The target was an HMA domain-containing protein from bacteria, or possibly one domain of it, with the sequence: MDENCHIEPAQKNATVEERQTMDTVVLTVWGMGCPNCAARVRNSLLSLYGVIEAYVDHVFGMAQVVFNPELATVEALLLAVARAGNDGRHEYGAQLLR

The starting binder was an antibody Fv with the sequence: VH: QVQLQQPGAELVKPGASVKLSCKASGYTFTLYLMHWVKQRPGRGLEWIGRINPRNDNTKYNEKFKSKATLTVDKPSSTAYMQLSSLTSEDSAVYYCARLFFVDDSGRDYWGQGTTVTVSS VL: QAVVTQESALTTSPGETVTLTCRSSTGAVTDRNLVNWVQEKPDHLFTGLIGGTSNRFPGVPARFSGSLIGNKAALTITGAQTEDEAIYFCALRHSFLWVFGGGTKLTVL

Modelled complex:
Amino acid sequence: MDENCHIEPAQKNATVEERQTMDTVVLTVWGMGCPNCAARVRNSLLSLYGVIEAYVDHVFGMAQVVFNPELATVEALLLAVARAGNDGRHEYGAQLLR
Amino acid sequence: QVQLQQPGAELVKPGASVKLSCKASGYTFTLYLMHWVKQRPGRGLEWIGRINPRNDNTKYNEKFKSKATLTVDKPSSTAYMQLSSLTSEDSAVYYCARLFFVDDSGRDYWGQGTTVTVSS
Amino acid sequence: QAVVTQESALTTSPGETVTLTCRSSTGAVTDRNLVNWVQEKPDHLFTGLIGGTSNRFPGVPARFSGSLIGNKAALTITGAQTEDEAIYFCALRHSFLWVFGGGTKLTVL
């Protein structure tokens, strides 16, 4: 069902405050089976205040997140990945790689 | 559980420097910013600055930019603040803290504070 | 530089509802100020209560709630208890820096 639904990529213009300090992490992400899963995870990450950019690759099970660590924590990023599966049909998880 | 361990007291002379330590345990040290806060009796709290242990990036309150230097030692999960050119205005309790969560994904943790007394 | 102002002292009684406020010299307090509330008890025991205006940290009693009221941030204690006697600080993010208020001494009699 969900693999047949197109997920529109969110567009986010980070604020001046969000861009003031930047850090980058790479997460391992599991439970993604298709490009729509990657878009779902990407959109959830971008919905966090403090996340500037997110690049999600469902083939390698990875996400690269550019964020302001004064506004969002790595723990919040991990929870955002999990919340992308709150449709009752997907179960995503993540952990810090580097 | 999460602990931020600080020495209880430092007695120092005017004009000297002191390096305060903050040993973190119970969590992954490099995942969270470490903040430093000053408390003088009757004067509330002042934010000094913070350091990102992953990359050593620092930010300071302008009032403290020439007074405080923040560093970390990743292998020991220890944060440091050096205070230079001490005067009586630097007599205070200094806290390290994991602060300023914006949602319920985490919580603040405070060290017990180090009392710095600047006395001739 | 921004000045954050709190009531210097408030008195309440067990079971009463009390509201502490936090005002900014630069204008109305909004969600972008990322309001944090911290409780200090004797022997420098600090406990974070609220972050992001209204988000209660894990383990904090439900009687504590955070909000924006008018142009100020507010910490409301619904049904104050004697152990709530403490000093309460707010912190606001201004110009990419953090500013603490002077603290409110809450007495519960």
């Amino acid at each position: 069902m969900d693999e047949n639904c197109h997920i529109e990529p969110a567009q986010k213009n980070a604020t001046v405050e969000e861009r003031q300090t930047m850090d980058t992490v790479v997460l391992t992400v599991w439970g993604m089976g298709c490009p729509n899963c990657a878009a779902r995870v990407r959109n959830s990450l971008l919905s966090l205040y403090g996340v500037i950019e997110a690049y999600v690759d469902h083939v390698f099970g990875m996400a690269q997140v550019v964020f302001n660590p004064e506004l969002a924590t790595v723990e919040a990023l991990l929870l955002a990945v999990a919340r992308a599966g709150n449709d009752g049909r997907h179960e995503y998880g993540a952990q810090l790689l580097r | 559980q999460v602990q931020l361990q600080q020495p209880g007291a430092e007695l120092v002379k005017p004009g000297a420097s002191v390096k305060l330590s903050c040993k973190a345990s119970g969590y992954t040290f490099t995942l969270y910013l470490m903040h430093w806060v000053k408390q003088r009796p009757g004067r509330g709290l002042e934010w000094i600055g913070r350091i990102n242990p992953r990359n050593d990036n620092t930010k300071y309150n302008e009032k403290f930019k020439s007074k405080a230097t923040l560093t970390v030692d990743k292998p020991s999960s220890t944060a440091y603040m050096q205070l230079s050119s001490l005067t009586s205005e630097d007599s205070a309790v200094y806290y390290c803290a994991r602060l300023f969560f914006v949602d319920d994904s985490g919580r603040d943790y405070w060290g017990q504070g180090t009392t710095v007394t600047v006395s001739s | 530089q921004a000045v954050v102002t709190q009531e210097s002292a408030l008195t309440t009684s067990p079971g009463e509802t009390v509201t502490l406020t936090c005002r900014s010299s630069t204008g109305a307090v909004t969600d972008r100020n990322l309001v944090n509330w911290v409780q200090e008890k004797p022997d420098h025991l600090f406990t974070g209560l609220i972050g992001g205006t209204s988000n209660r940290f894990p383990g904090v009693p439900a009687r504590f709630s955070g909000s924006l009221i008018g142009n100020k941030a507010a910490l409301t204690i619904t049904g104050a208890q004697t152990e709530d006697e403490a000093i309460y600080f707010c912190a606001l993010r201004h110009s990419f820096l953090w500013v603490f208020g002077g603290g409110t001494k809450l007495t519960v009699l």

Binder residues are labelled HC (heavy chain) or LC (light chain) and numbered sequentially along each chain, not by an antibody scheme. In the starting model, the HC loops covered a site comprising target strand residues D23, T24 and L96, loop residues T21, P69, E70 and T73, and the helical stretch V74 to A76. The LC reached target E17, Y49 and E70. All structures and effects described here were obtained by computation, and none was measured experimentally. Each design was compared with the parent sequence, meaning the best sequence at that point.

The first design introduced HC F100→N in CDR-H3, where the phenylalanine only grazed target E70. After this change, the binder showed a predicted loss in affinity. The asparagine made no steady contact, and although target E75 and Y49 gained interactions, HC K59, F101 and S105 lost theirs with target T21, T73 and A76, respectively. The ring may therefore have helped to position its loop.

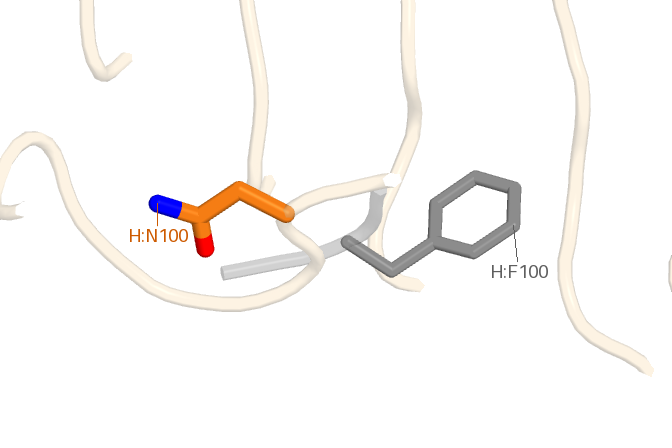
HC F100→N, with the old side chain gray and the new one orange; target residues, blue in the close-ups, are too distant to appear here. Here and below, any dashes link polar atoms that lie close in one sampled model; the text follows the consensus of the predictions, so the two can differ.

HC N52→Y and HC R54→L were combined in CDR-H2. The asparagine had hydrogen-bonded to target D23, while the arginine formed a salt bridge with D23 and a hydrogen bond to the target T24 backbone. The computed effect on binding was strongly unfavorable. The Fv could not be placed reliably, plausibly because both partners of D23 had been replaced at once.

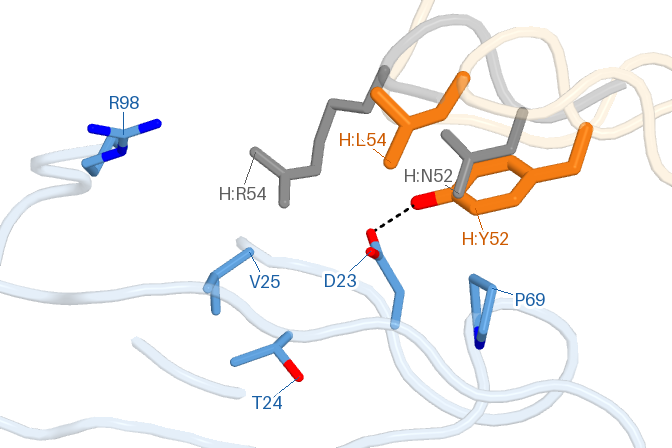
HC N52→Y and R54→L beside target D23, T24, V25, P69 and R98.

LC R32→L replaced a CDR-L1 arginine that lay against target Y49. In the computational screen, it was predicted to weaken binding greatly, and no dependable model of the complex emerged. Arginine can lay its long, flat-ended side chain along an aromatic ring, an arrangement that the shorter, branched leucine perhaps could not reproduce.

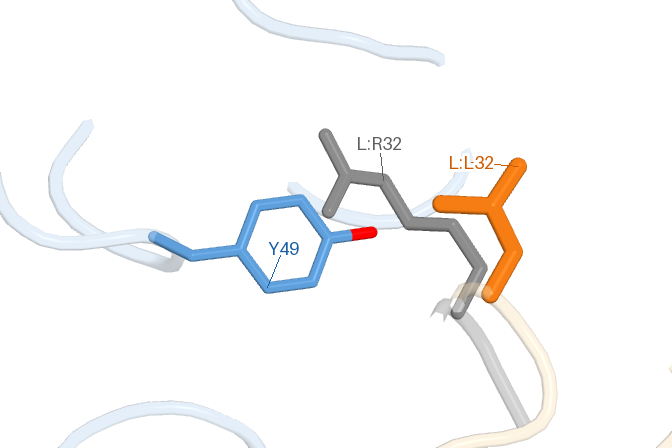
LC R32→L beside target Y49.

The next design paired HC L31→Y in CDR-H1 with LC L34→F in CDR-L1. The HC leucine had rested on target V74 and L96, whereas the LC leucine scarcely reached target L71. Given both changes, the binder was expected to bind better, and this design became the parent sequence. HC Y31 kept the earlier contacts, added target L78 and formed a backbone-to-backbone hydrogen bond with V74. LC F34 packed against target Y49 and L71. Elsewhere, HC Y32, N55 and V102 gained contacts with target E75, D23 and L71, respectively. The larger rings probably covered these nonpolar patches more fully, although their contributions could not be separated.

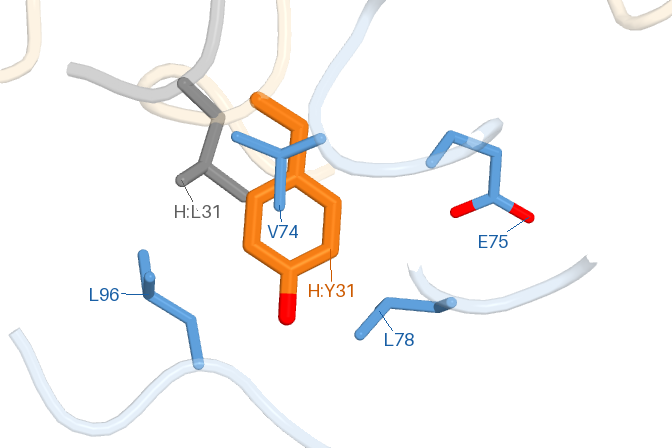
HC L31→Y among target V74, E75, L78 and L96.

HC V102→L altered a CDR-H3 contact with target L71, and the accompanying LC R93→W replaced a CDR-L3 arginine salt-bridged to target E70. After these changes, modelled affinity fell far below that of the parent sequence. The leucine still met L71 and the tryptophan lay against E70, but the binder shifted, and HC R50, HC N55 and LC R32 lost contacts. Either the missing charge pair or the added bulk could have been responsible.

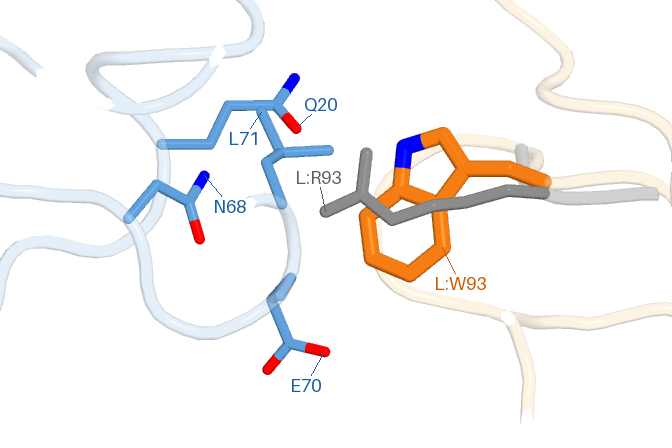
LC R93→W near target Q20, N68, E70 and L71.

HC R54→F exchanged the arginine that paired with target D23, bonded to the T24 backbone and, in this parent sequence, also touched V25. The change was evaluated for its effect on binding, and the prediction was highly unfavorable. No binding orientation could be assigned with confidence. Phenylalanine offers neither a positive charge nor a side-chain hydrogen-bond donor, which probably left it ill suited to this polar spot.

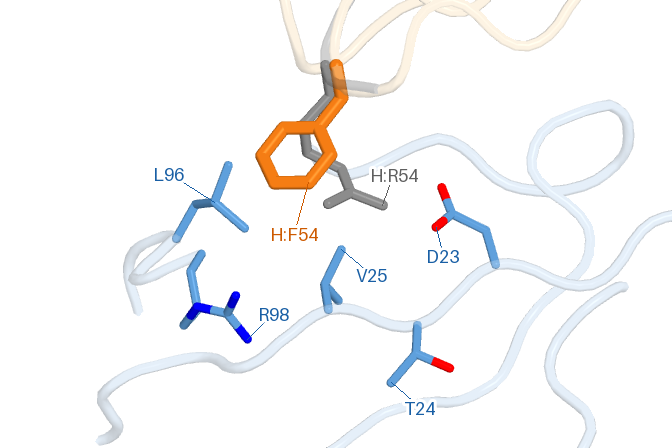
HC R54→F, laid onto the pose of the parent sequence, with target D23, T24, V25, L96 and R98.

HC R54→L, this time alone, put an aliphatic residue in place of the same partner of target D23, T24 and V25. It was predicted to weaken binding severely. The leucine settled against target L96 and retained none of the arginine's interactions, suggesting that nonpolar packing was a poor substitute for the salt bridge and hydrogen bond.

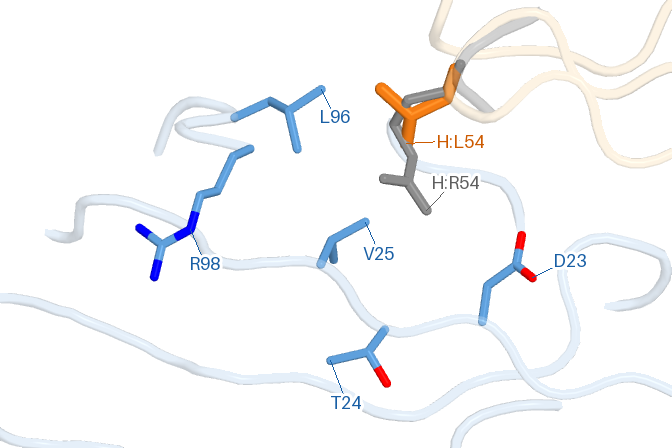
HC R54→L with target D23, T24, V25, L96 and R98.

HC R54→G and LC R93→F together replaced the arginines that paired with target D23 and E70, respectively. With these changes, the binder was expected to bind far worse, and its position on the target was left uncertain. The result was consistent with a need for positive charge opposite the two carboxylates, although it did not show how much each change cost.

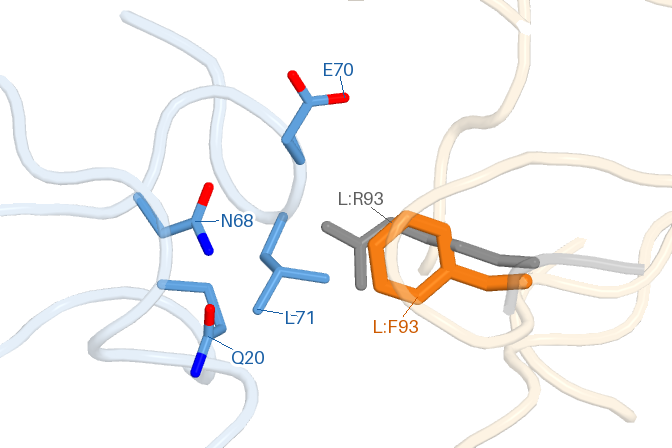
LC R93→F near target Q20, N68, E70 and L71.

Another design joined HC Y32→S in CDR-H1 to HC S105→H in CDR-H3. The tyrosine had covered target T73 and E75, and the serine had touched target A76. After the two changes, the binder showed a computed loss in affinity. HC H105 reached target L79 and R83, and HC R98 gained a salt bridge to E75, but HC S32 only brushed the tyrosine's former partners. Hydrogen bonds to target D23, T21 and Q20 also disappeared, and the gains along the helix apparently did not offset these losses.

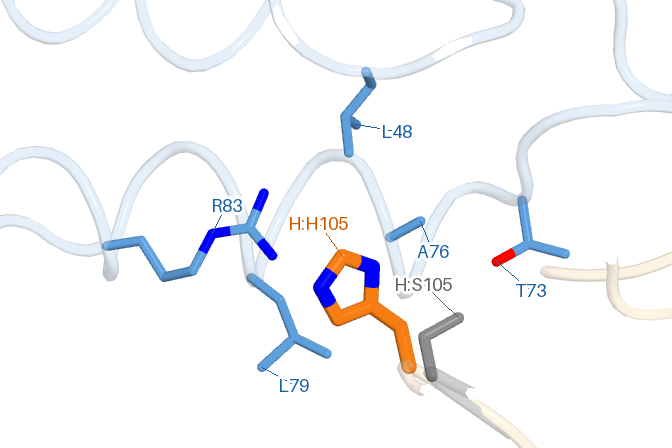
HC S105→H with target L48, T73, A76, L79 and R83.

HC T30→S and HC L33→G shortened two CDR-H1 side chains. The threonine had made only marginal contact with target V74 and L96, while the leucine sat against target P69 and E70. The predicted effect on binding was very unfavorable. Neither new residue held a steady contact, and hydrogen bonds from HC N52 to target D23 and from LC S95 to target Q20 were lost. Removal of the leucine's packing seemed the likelier cause, but it was not tested alone.

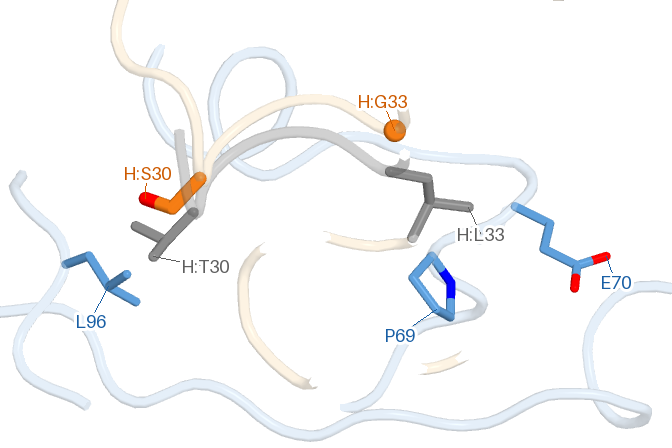
HC L33→G and T30→S with target P69, E70 and L96.

HC Y31→D was combined with LC R32→G, replacing the tyrosine on target V74, L78 and L96 and the arginine on target Y49. In the screen, the pair was predicted to weaken binding sharply. No reliable complex was obtained. A carboxylate facing a hydrophobic patch would be costly to bury, and glycine left no side chain to meet Y49, so both changes may have contributed.

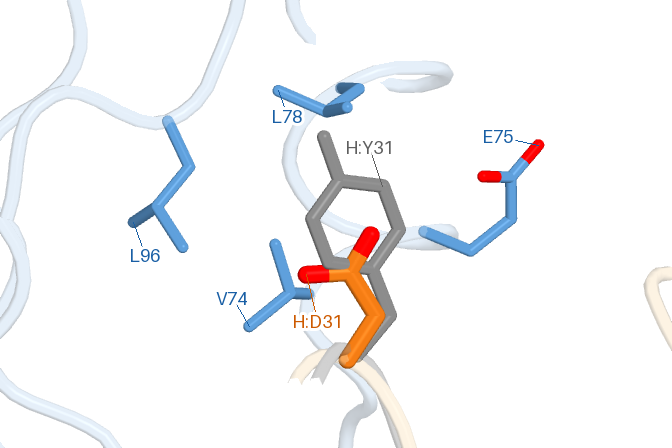
HC Y31→D, laid onto the pose of the parent sequence, with target V74, E75, L78 and L96.

LC F34→H changed the ring that lay against target Y49 and L71. Given this change, the binder was expected to bind better, and the histidine was carried forward with HC Y31 in a new parent sequence. LC H34 preserved both packing contacts and added a hydrogen bond to target E17. Imidazole probably suited this boundary between nonpolar and acidic surface because it combines a flat face with nitrogens capable of hydrogen bonding.

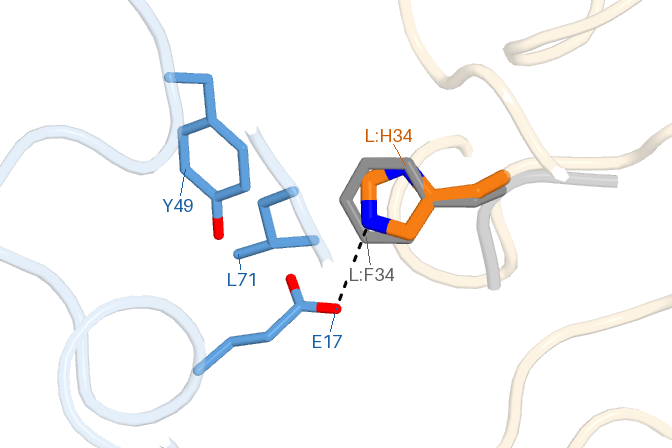
LC F34→H among target E17, Y49 and L71.

HC Y31→W and HC Y32→R replaced adjacent tyrosines, the first on target V74, L78 and L96 and the second on target T73 and E75. After these changes, predicted affinity was lower than that of the parent sequence. The tryptophan kept the packing and extended it to E75, while the arginine kept its neighbours and formed a salt bridge with E75. However, the backbone hydrogen bond to V74 was lost, as was the bond from LC R93 to target Q20. The bulkier pair may have gained contacts at the expense of backbone alignment.

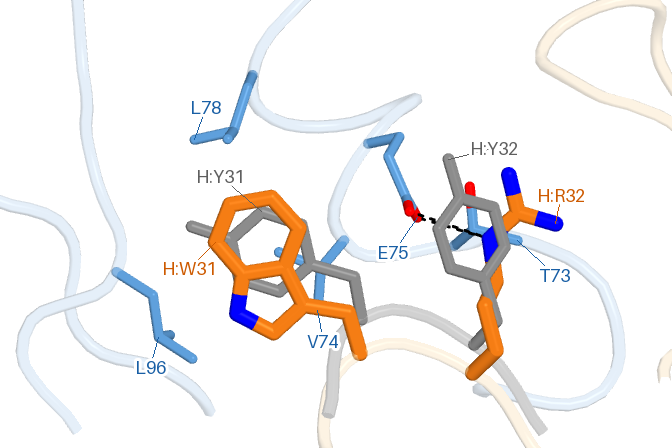
HC Y31→W and Y32→R with target T73, V74, E75, L78 and L96.

HC G106→S added a small side chain at a CDR-H3 position that had no persistent contact with the target. Its computed effect on binding was approximately neutral, and the parent sequence was retained. The serine likewise stayed out of steady contact. HC V102 and S105 lost their packing on target L71 and A76, suggesting that those contacts contributed little in this setting.

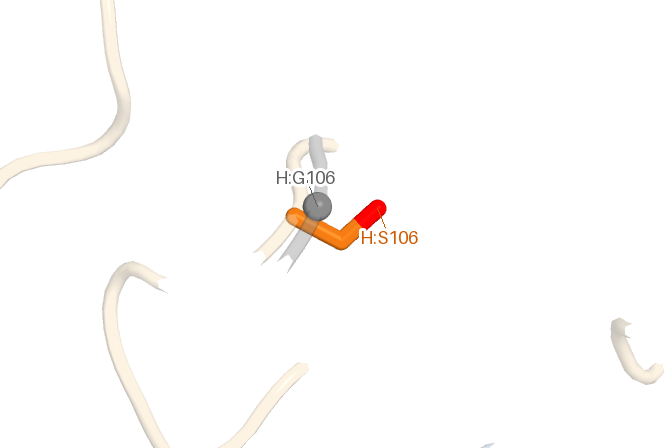
HC G106→S, with no target residue near enough to be drawn.

HC Y31→I was paired with HC S105→M. The tyrosine had spanned target V74, L78 and L96, and the serine had met target A76. This design was predicted to bind much more weakly. The isoleucine touched only V74 and lacked the backbone hydrogen bond, and HC K59 no longer packed against target T21. The methionine spread over target E75, A76 and L79, and HC Y32 gained a hydrogen bond to E75, but these additions apparently could not compensate for the uncovered hydrophobic patch.

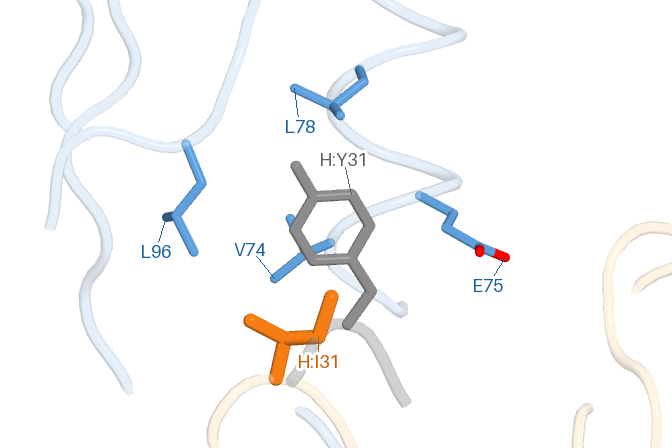
HC Y31→I with target V74, E75, L78 and L96.

HC Y32→R was next combined with HC K59→N in CDR-H2. The tyrosine had rested on target T73 and E75, while the lysine packed against and hydrogen-bonded to target T21 and formed a salt bridge with target E70. With both changes, the binder was expected to bind worse. The arginine kept the packing without forming a salt bridge, and the asparagine offered only a hydrogen bond to E70. HC Y31 gained contact with E75 but lost its backbone bond to target V74, and HC F101 and LC H34 slipped off target T73 and L71. That backbone bond vanished in both designs containing HC R32, hinting that the arginine disturbed CDR-H1, although neither design isolated it.

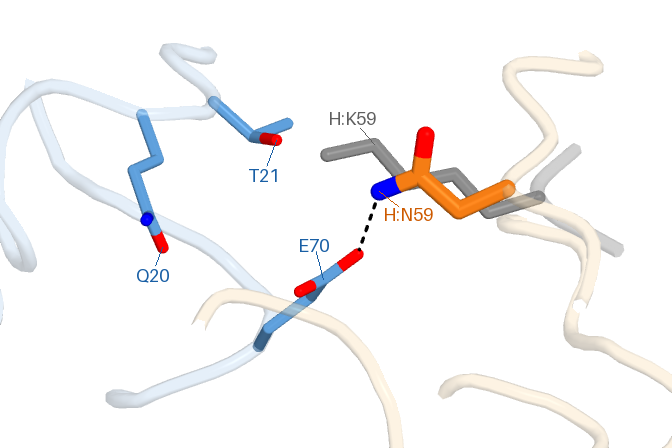
HC K59→N near target Q20, T21 and E70.

HC R54→L was then repeated in the parent sequence containing LC H34, where the arginine still engaged target D23, T24 and V25. After the change, the binder showed a large predicted loss in affinity. The leucine merely skimmed target V25 and L96, and the links from HC K59 to target E70 and from LC R93 to target Q20 were lost. The arginine thus appeared equally necessary in this background.

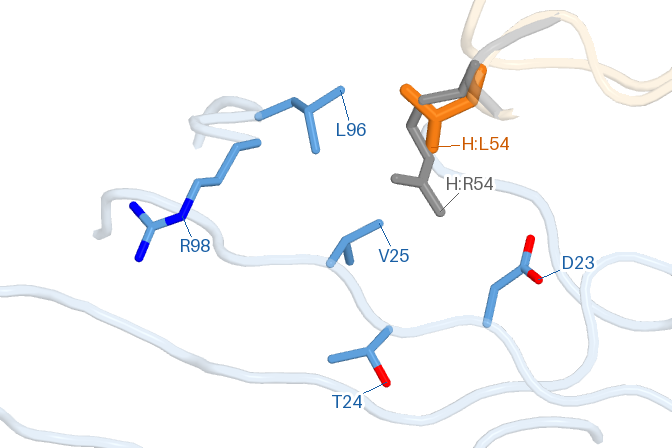
HC R54→L beside target D23, T24, V25, L96 and R98.

HC L33→W enlarged the residue seated against target P69 and E70. Its modelled effect on binding was strongly unfavorable, and the Fv had no well-defined placement. The indole was probably too large for the available space. Together with the earlier glycine-containing design, this suggested a preference for a side chain of intermediate size.

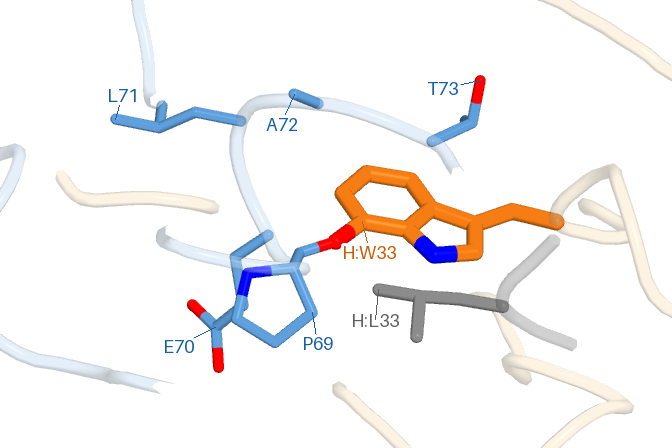
HC L33→W with target P69, E70, L71, A72 and T73.

The best design overall carried HC L31→Y and LC L34→H, the latter reached by way of phenylalanine. It was predicted to bind far better than the starting Fv, and its interface was modelled with confidence. Its sequence was: VH: QVQLQQPGAELVKPGASVKLSCKASGYTFTYYLMHWVKQRPGRGLEWIGRINPRNDNTKYNEKFKSKATLTVDKPSSTAYMQLSSLTSEDSAVYYCARLFFVDDSGRDYWGQGTTVTVSS VL: QAVVTQESALTTSPGETVTLTCRSSTGAVTDRNHVNWVQEKPDHLFTGLIGGTSNRFPGVPARFSGSLIGNKAALTITGAQTEDEAIYFCALRHSFLWVFGGGTKLTVL

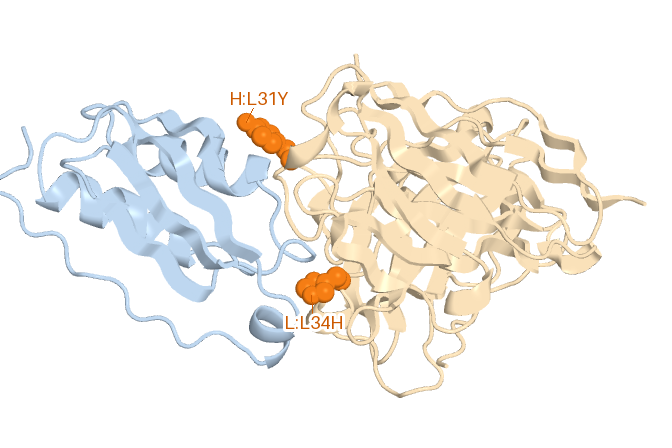
The whole final complex, with the target pale blue, the binder pale orange and the side chains that differ from the start shown as orange spheres.

Taken together, the predictions favored a binder that met the target's acidic residues with positive charges and hydrogen-bond donors. The clearest case was HC R54, which engaged target D23 and the T24 backbone, with HC N52 and N55 also bonding to D23. HC R50, HC K59 and LC R93 surrounded target E70, and LC R93 also reached target E17, although none of these three was changed alone. Around these polar contacts, the predictions favored tyrosine at HC 31 over target V74, L78 and L96, tyrosine at HC 32 over target T73 and E75, and a medium-sized hydrophobic residue at HC 33 against target P69. On the LC, they favored arginine at position 32 against target Y49, and histidine at position 34, where one ring could both pack and bond to target E17. They argued against replacing the interface arginines with nonpolar residues, greatly enlarging or removing the HC 33 side chain, and giving up established CDR-H1 interactions for extra contacts along the target helix.